# Side-chain swaps in a minibinder for an anti-sigma factor antagonist

The target is an anti-sigma factor antagonist from Streptosporangiaceae.

Target sequence: MLEKTPLRTEVQSTAEGTVRLVLTGDLDYDTAAELFTLAQELFSADLRLLELDLSGLDFVDSSGVAALINVYNTARARNSAMRIIALTPYLRHLFKVTALDQVFELPPA

Starting minibinder: SNDETGVLNEQEIKDFLKLFGEIFDLLLEAFLRIKNGSDDKEKRRRILERILEKFDELKRRFPGNSEFFGVFENMIKKVQ

Predicted starting complex, target first:
């Protein structure tokens, strides 16, 4: 029996030059490569802003963090921006402890 | 693979994530020790030495992914 990928990605066009990416499920070693690939695809277009909704992520490990950093860096390499618009209290705490909240401008709690 | 461009194929992504995870987990351990008041300067120094060794390995193996180096440098600075 093949197990379905536990990561779901939804891309929404919200405005000219702005895309919202909604992530649900698990972002981990087994699924992080999908986000690496998706980032390359999203920023191959002329995108000015990527909004990330992370509130549906049930689990994030170090591989998931690496994938999120890759999205951020890919945006900057293309003179674009990434903004996290929603996240779980757990992920906010993880970013605060690791000082990644100084890299990712987080929305108000 | 294109080492100079930083574009990773699927296997290179897996290898990168493994080494990244080792560095990140050590950084998280160091942060938690400082935050929880269980910080021992000698233990922090040893953890930092392991972090720097693995970070040097990351830079050697993935020279085209230099955008990650700044993130780790900032995190390491916070531990020092």
């Amino acid at each position: 029996m093949l197990e379905k990928t536990p990561l779901r990605t939804e891309v929404q066009s919200t405005a000219e030059g702005t895309v919202r990416l909604v992530l649900t499920g698990d972002l981990d070693y087994d699924t992080a490569a999908e986000l690496f690939t998706l980032a390359q695809e999203l920023f191959s277009a002329d995108l000015r802003l990527l909004e990330l909704d992370l509130s549906g992520l049930d689990f994030v490990d170090s591989s998931g963090v690496a994938a999120l950093i890759n999205v951020y860096n890919t945006a900057r390499a293309r003179n674009s921006a990434m903004r996290i618009i929603a996240l779980t209290p757990y992920l906010r705490h993880l970013f605060k402890v690791t000082a990644l909240d100084q890299v990712f401008e987080l929305p108000p709690a | 693979s294109n080492d100079e461009t930083g574009v990773l194929n699927e296997q290179e992504i897996k290898d990168f994530l493994k080494l990244f995870g080792e560095i990140f987990d050590l950084l998280l351990e160091a942060f938690l020790r400082i935050k929880n008041g269980s910080d021992d300067k000698e233990k922090r120094r040893r953890i930092l030495e392991r972090i720097l060794e693995k970070f040097d390995e990351l830079k050697r193996r993935f020279p085209g992914n230099s955008e990650f180096f700044g993130v780790f440098e900032n995190m390491i600075k916070k531990v020092q």

All structures and effects on binding here are computed, not measured, and reflect how a structure prediction model judges the interface.

## Along the binder's helix 1

What happens with F16M, which replaces a binder phenylalanine resting on the target's Phe36? Predicted affinity increases greatly, and this mutant becomes the current lead. Met16 still meets Phe36, but the binder shifts: its Leu17 leaves target Tyr29, Phe36 and Ser63 for Ala66 and Ala67, and its Lys18 reaches Tyr29. The flexible methionine may let the helix settle in a way the rigid ring does not.

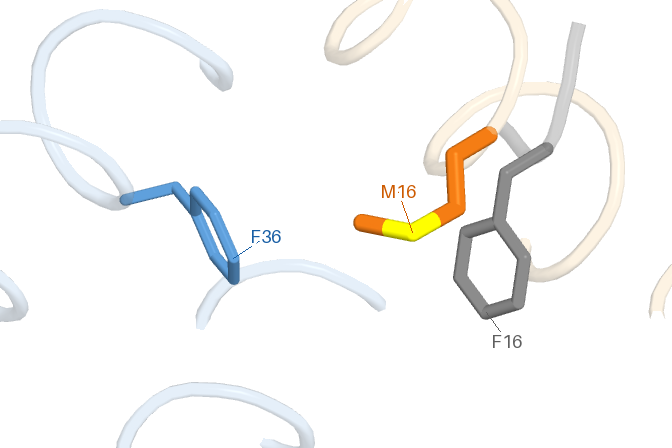
F16M beside target Phe36, with the old side chain gray, the new one orange and the target blue. Throughout, dashed lines are the polar contacts of just the one model drawn; the description keeps to bonds found in a majority of the models.

Binder Leu17 now lies against target Ala32, Ala66 and Ala67, so what does L17F do? The swap is predicted to impair binding. Phe17 keeps those partners and adds target Phe36, Asn70 and a backbone hydrogen bond to Ser63. The extra contacts do not explain the decline, though a ring may fit less comfortably against these alanines.

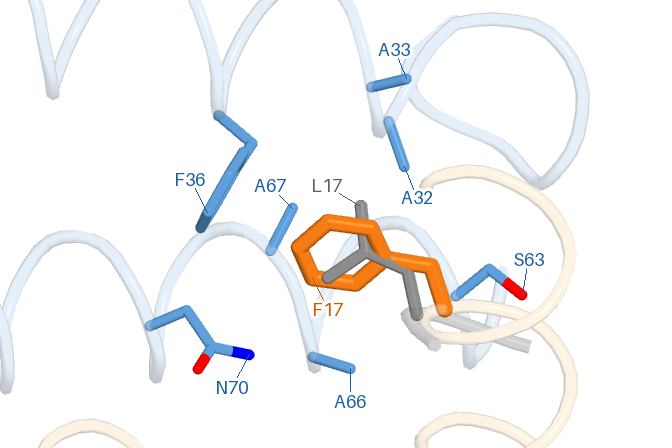
L17F among target Ala32, Phe36, Ser63, Ala66, Ala67 and Asn70.

How does F24H fare, given that binder Phe24 nestles among target Ser62, Val65, Leu94, Thr98 and Leu100? It is far inferior by the score. His24 hydrogen-bonds to Ser62 and still touches Val65, but loses the rest. A polar ring probably serves this largely hydrophobic patch poorly, even though binder Leu28 and Phe31 gain contacts nearby.

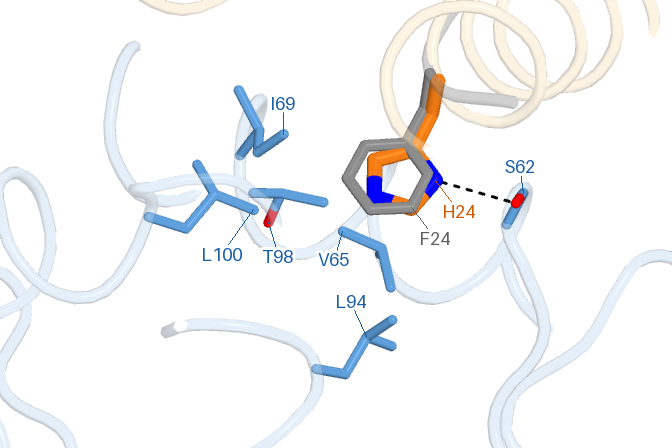
F24H with target Ser62, Val65, Leu94, Thr98 and Leu100.

What follows from K18I, where the binder's lysine lies against Tyr29 in a target loop? Predicted affinity decreases. Ile18 only grazes target Tyr29 and Ser63, which suggests that a shorter, branched chain cannot stretch along the aromatic ring as lysine does.

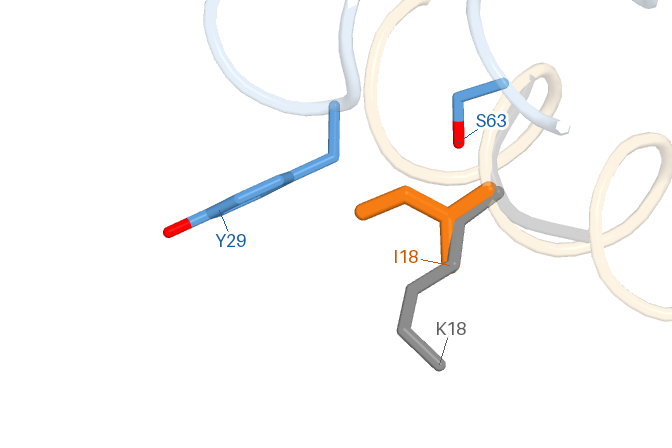
K18I near target Tyr29 and Ser63.

Binder Lys14 also touches target Tyr29, so what about K14L? This swap is predicted to be very harmful. Leu14 contacts target Ala33 instead. Losing the charge may matter, but the change of partner alone does not account for so large an effect.

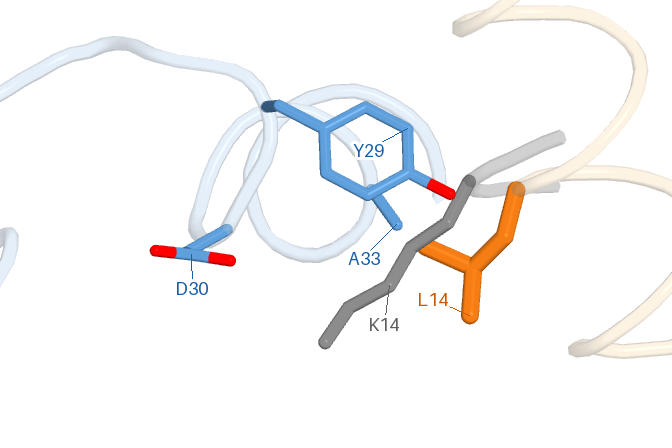
K14L with target Tyr29, Asp30 and Ala33.

## Across the binder's helices 1 and 3

In binder helix 3, Met75 leans on the target's Leu100. What is the effect of M75N? Predicted affinity falls steeply, and the mutant cannot be placed reliably on the target. A short, polar amide is probably a poor substitute for a long, nonpolar chain next to leucine.

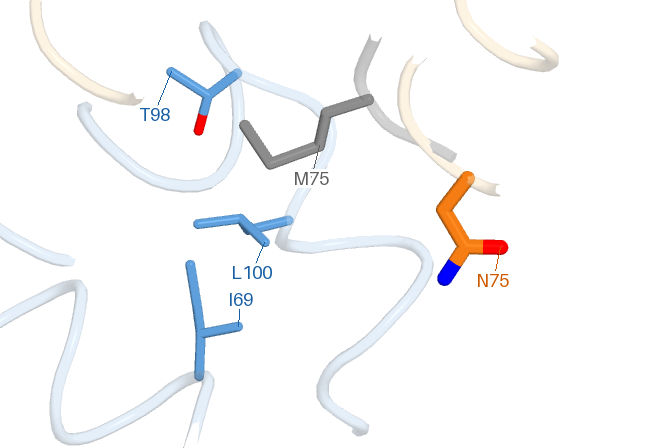
M75N laid onto the earlier design's pose, with target Ile69, Thr98 and Leu100.

What does I13G do in helix 1, where binder Ile13 contacts target Ala33 and Phe36? It is predicted to impair binding severely, and no dependable bound arrangement emerges. Glycine removes the side chain and tends to loosen helices, and either effect could be responsible.

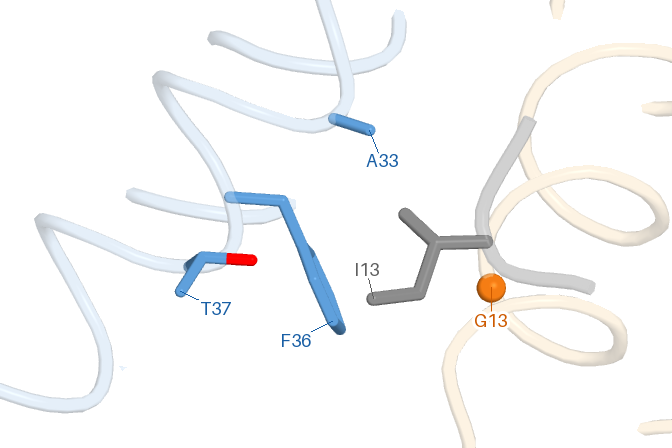
I13G beside target Ala33, Phe36 and Thr37.

Binder Asn74, in helix 3, has no consistent partner on the target. How does N74W compare with the current lead? It is superior by the score and takes over as the current lead, carrying F16M with it. Trp74 reaches target Ala99, Gln102 and Val103, probably covering surface that asparagine leaves open. Elsewhere, binder Leu17 regains target Phe36, and target Ala99 trades binder Lys78 for Phe31.

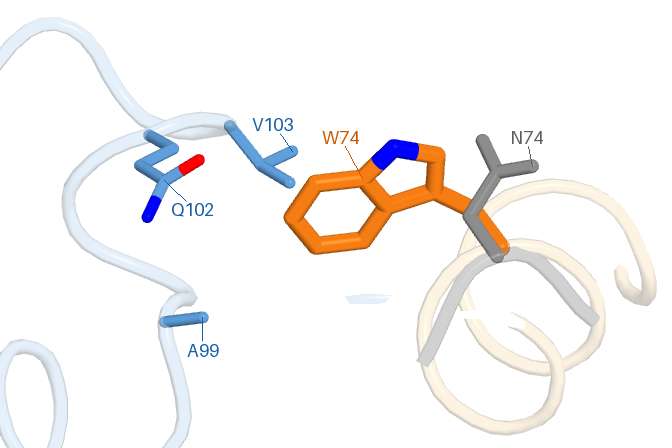
N74W with target Ala99, Gln102 and Val103.

What comes of F24K, with binder Phe24 now against target Ser62, Val65, Leu94 and Thr98? Predicted affinity decreases sharply, and the binder's placement becomes uncertain. Burying a charge here is likely to be costly. As with histidine, the result points to a need for a large nonpolar side chain.

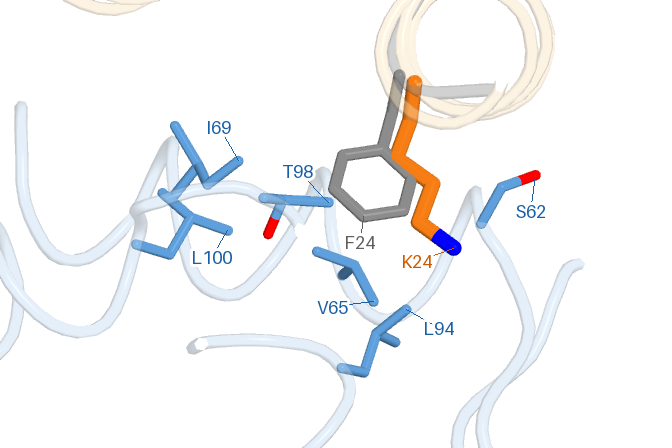
F24K laid onto the earlier design's pose, with target Ser62, Val65, Leu94 and Thr98.

How does W74F fare, putting a smaller ring where binder Trp74 meets target Ala99, Gln102 and Val103? It is predicted to be harmless but no real gain, so tryptophan stays. Phe74 keeps Gln102 and Val103 without Ala99, while binder Gly21 loses its backbone hydrogen bond to target Ser62 and binder Phe72 leaves target Ala66. Either aromatic ring appears to cover enough of this site.

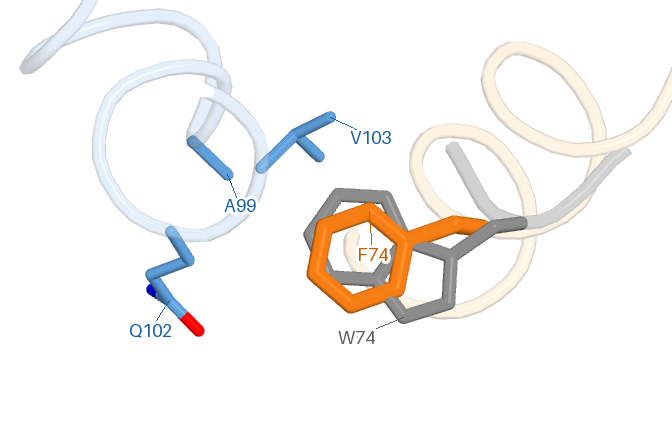
W74F beside target Ala99, Gln102 and Val103.

## Around the target's Asn73, Ser62 and Leu100

Binder Gly70, in helix 3, only brushes target Asn73. What does G70H change? Predicted affinity stays about level, and the current lead stands. His70 lies against target Arg76 and hydrogen-bonds to it, while binder Leu17 loses target Phe36. The changes may offset each other, or the new bond may be worth little in competition with water.

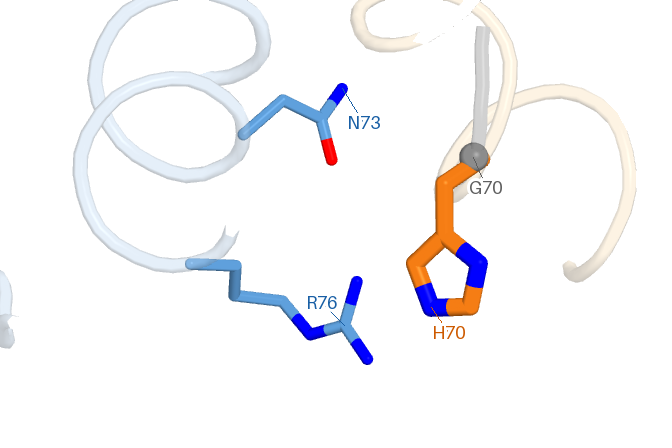
G70H near target Asn73 and Arg76.

What about D25P in helix 1, where binder Asp25 hydrogen-bonds to target Ser62? The swap is predicted to be harmful. Pro25 still touches Ser62 but makes no hydrogen bond, and binder Lys14 parts from target Tyr29. Both the lost bond and proline's tendency to distort helices are plausible causes.

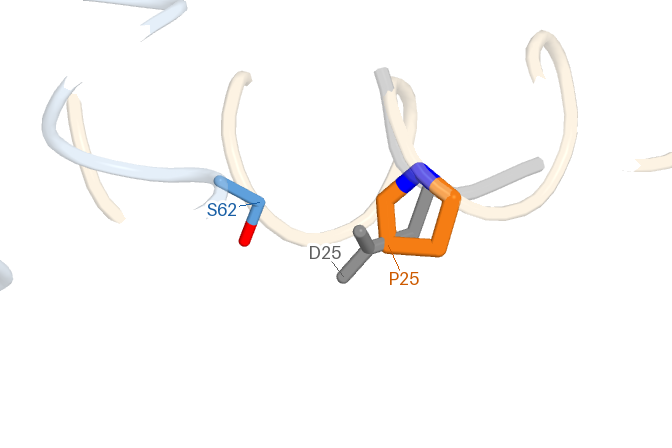
D25P beside target Ser62.

How does M75S turn out, with serine replacing the binder methionine that contacts target Leu100? This mutant is far inferior by the score. Ser75 gives up Leu100 and hydrogen-bonds to the backbone of target Thr98, and contacts rearrange elsewhere. Together with M75N, this suggests that a small polar group cannot replace nonpolar packing here, even when it finds a partner.

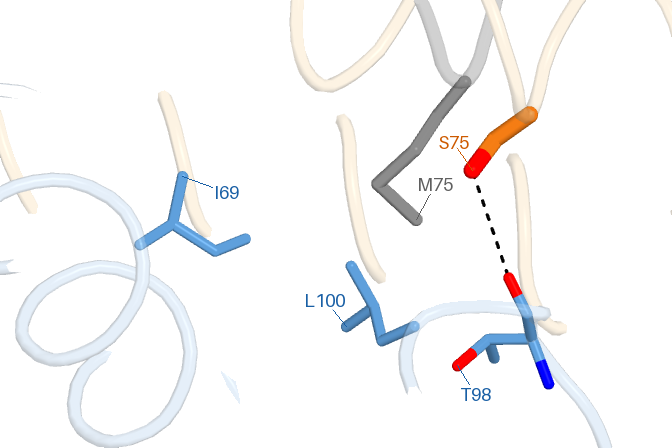
M75S with target Ile69, Thr98 and Leu100.

What is the effect of G70T, at the binder glycine that skims target Asn73? It is predicted to be neutral and is not kept. Thr70 makes similarly faint contact, so the position seems tolerant. Binder Lys14 loses target Tyr29 at no evident cost, which casts doubt on that contact as the explanation for K14L.

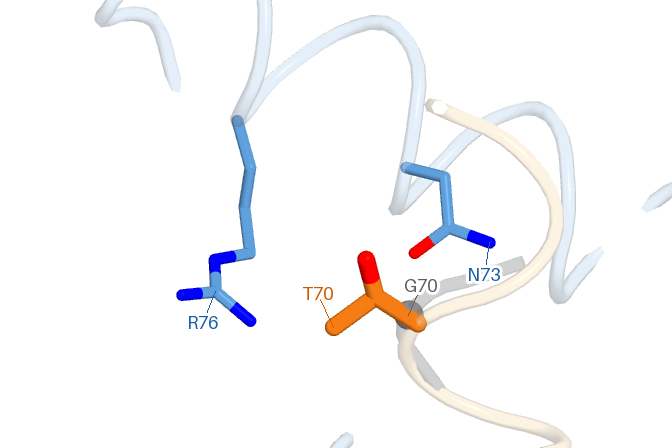
G70T near target Asn73 and Arg76.

## Facing the target helices that carry Phe36 and Asn70

Binder Phe20, in helix 1, rests against the target's Asn70. What happens with F20Q? The swap is predicted to improve binding and joins F16M and N74W in the current lead. Gln20 hydrogen-bonds to Asn70. The likely reason is that one amide can satisfy another's polar groups, which a phenyl ring mostly just covers.

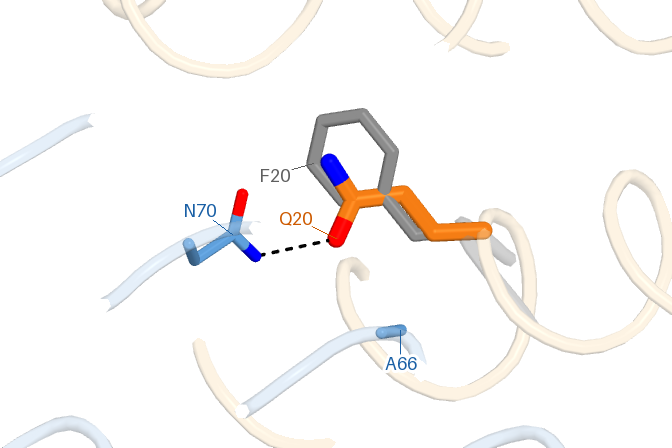
F20Q with target Ala66 and Asn70.

How does I13L compare, reshaping the binder side chain that sits on target Ala33 and Phe36? Predicted affinity is essentially unchanged, so isoleucine remains. Leu13 holds the same partners, while binder Met16 loses target Phe36 and binder Phe68 gains packing against target Asn73. Set beside I13G, this suggests that nonpolar bulk matters more than exact branching.

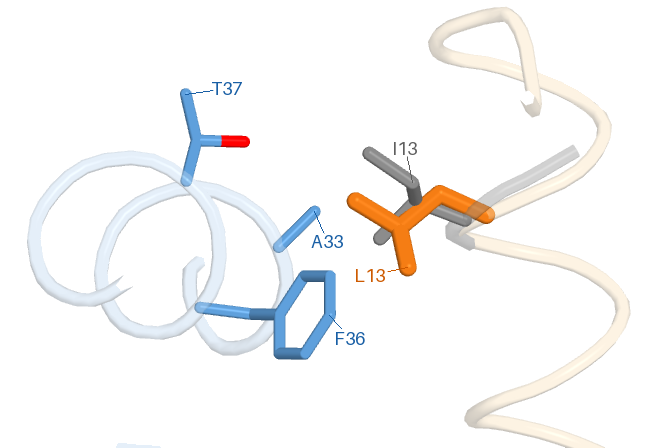
I13L beside target Ala33, Phe36 and Thr37.

What does V71H do in helix 3, where binder Val71 fits among target Ile69, Tyr72 and Val103? It is predicted to impair binding. His71 keeps Tyr72 and Val103 and hydrogen-bonds to target Asn73, but loses Ile69, and binder Phe31, Phe68 and Phe72 change contacts too. The larger, polar ring probably disturbs a site suited to compact valine.

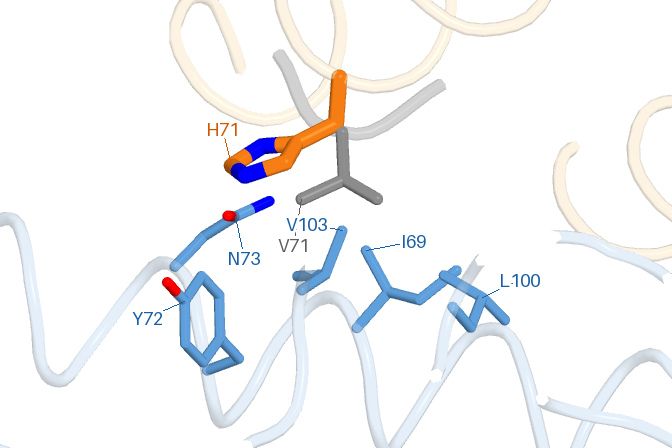
V71H among target Ile69, Tyr72, Asn73 and Val103.

## The whole interface

The best design overall combines F16M, F20Q and N74W, and is far superior to the start by the score, with a confidently predicted interface.

Final sequence: SNDETGVLNEQEIKDMLKLQGEIFDLLLEAFLRIKNGSDDKEKRRRILERILEKFDELKRRFPGNSEFFGVFEWMIKKVQ

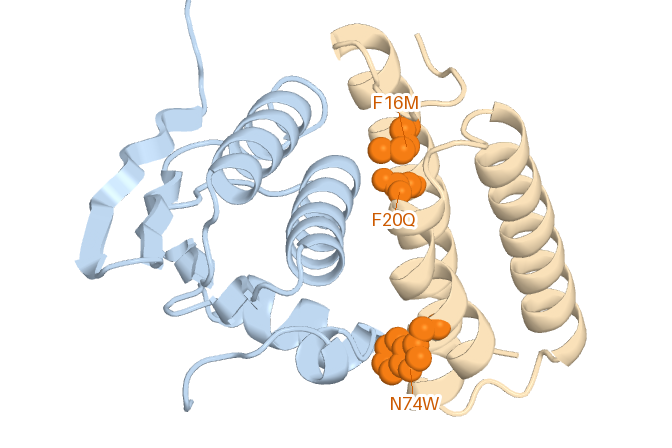
The final complex, with the target pale blue, the binder pale orange and the side chains changed by F16M, F20Q and N74W as orange spheres.

The predictions favor a binder that presents mostly nonpolar side chains from helices 1 and 3. On helix 1, that means isoleucine or leucine at position 13 and flexible Met16 near target Phe36, Leu17 against the target's alanines, and Phe24 on the patch around target Val65 and Leu94. On helix 3, it means compact Val71 by target Ile69, tryptophan or phenylalanine at position 74 over target Gln102 and Val103, and Met75 against target Leu100.

Polar residues are favored at particular places: binder Gln20 for target Asn70, binder Asp25 for target Ser62, and the binder's lysines at 14 and 18. Binder position 70 accepts glycine, histidine or threonine about equally.

The predictions argue against polar replacements at binder positions 24, 71 and 75, even ones that make a hydrogen bond. They also disfavor phenylalanine at 17, leucine at 14, isoleucine at 18, glycine at 13 and proline at 25.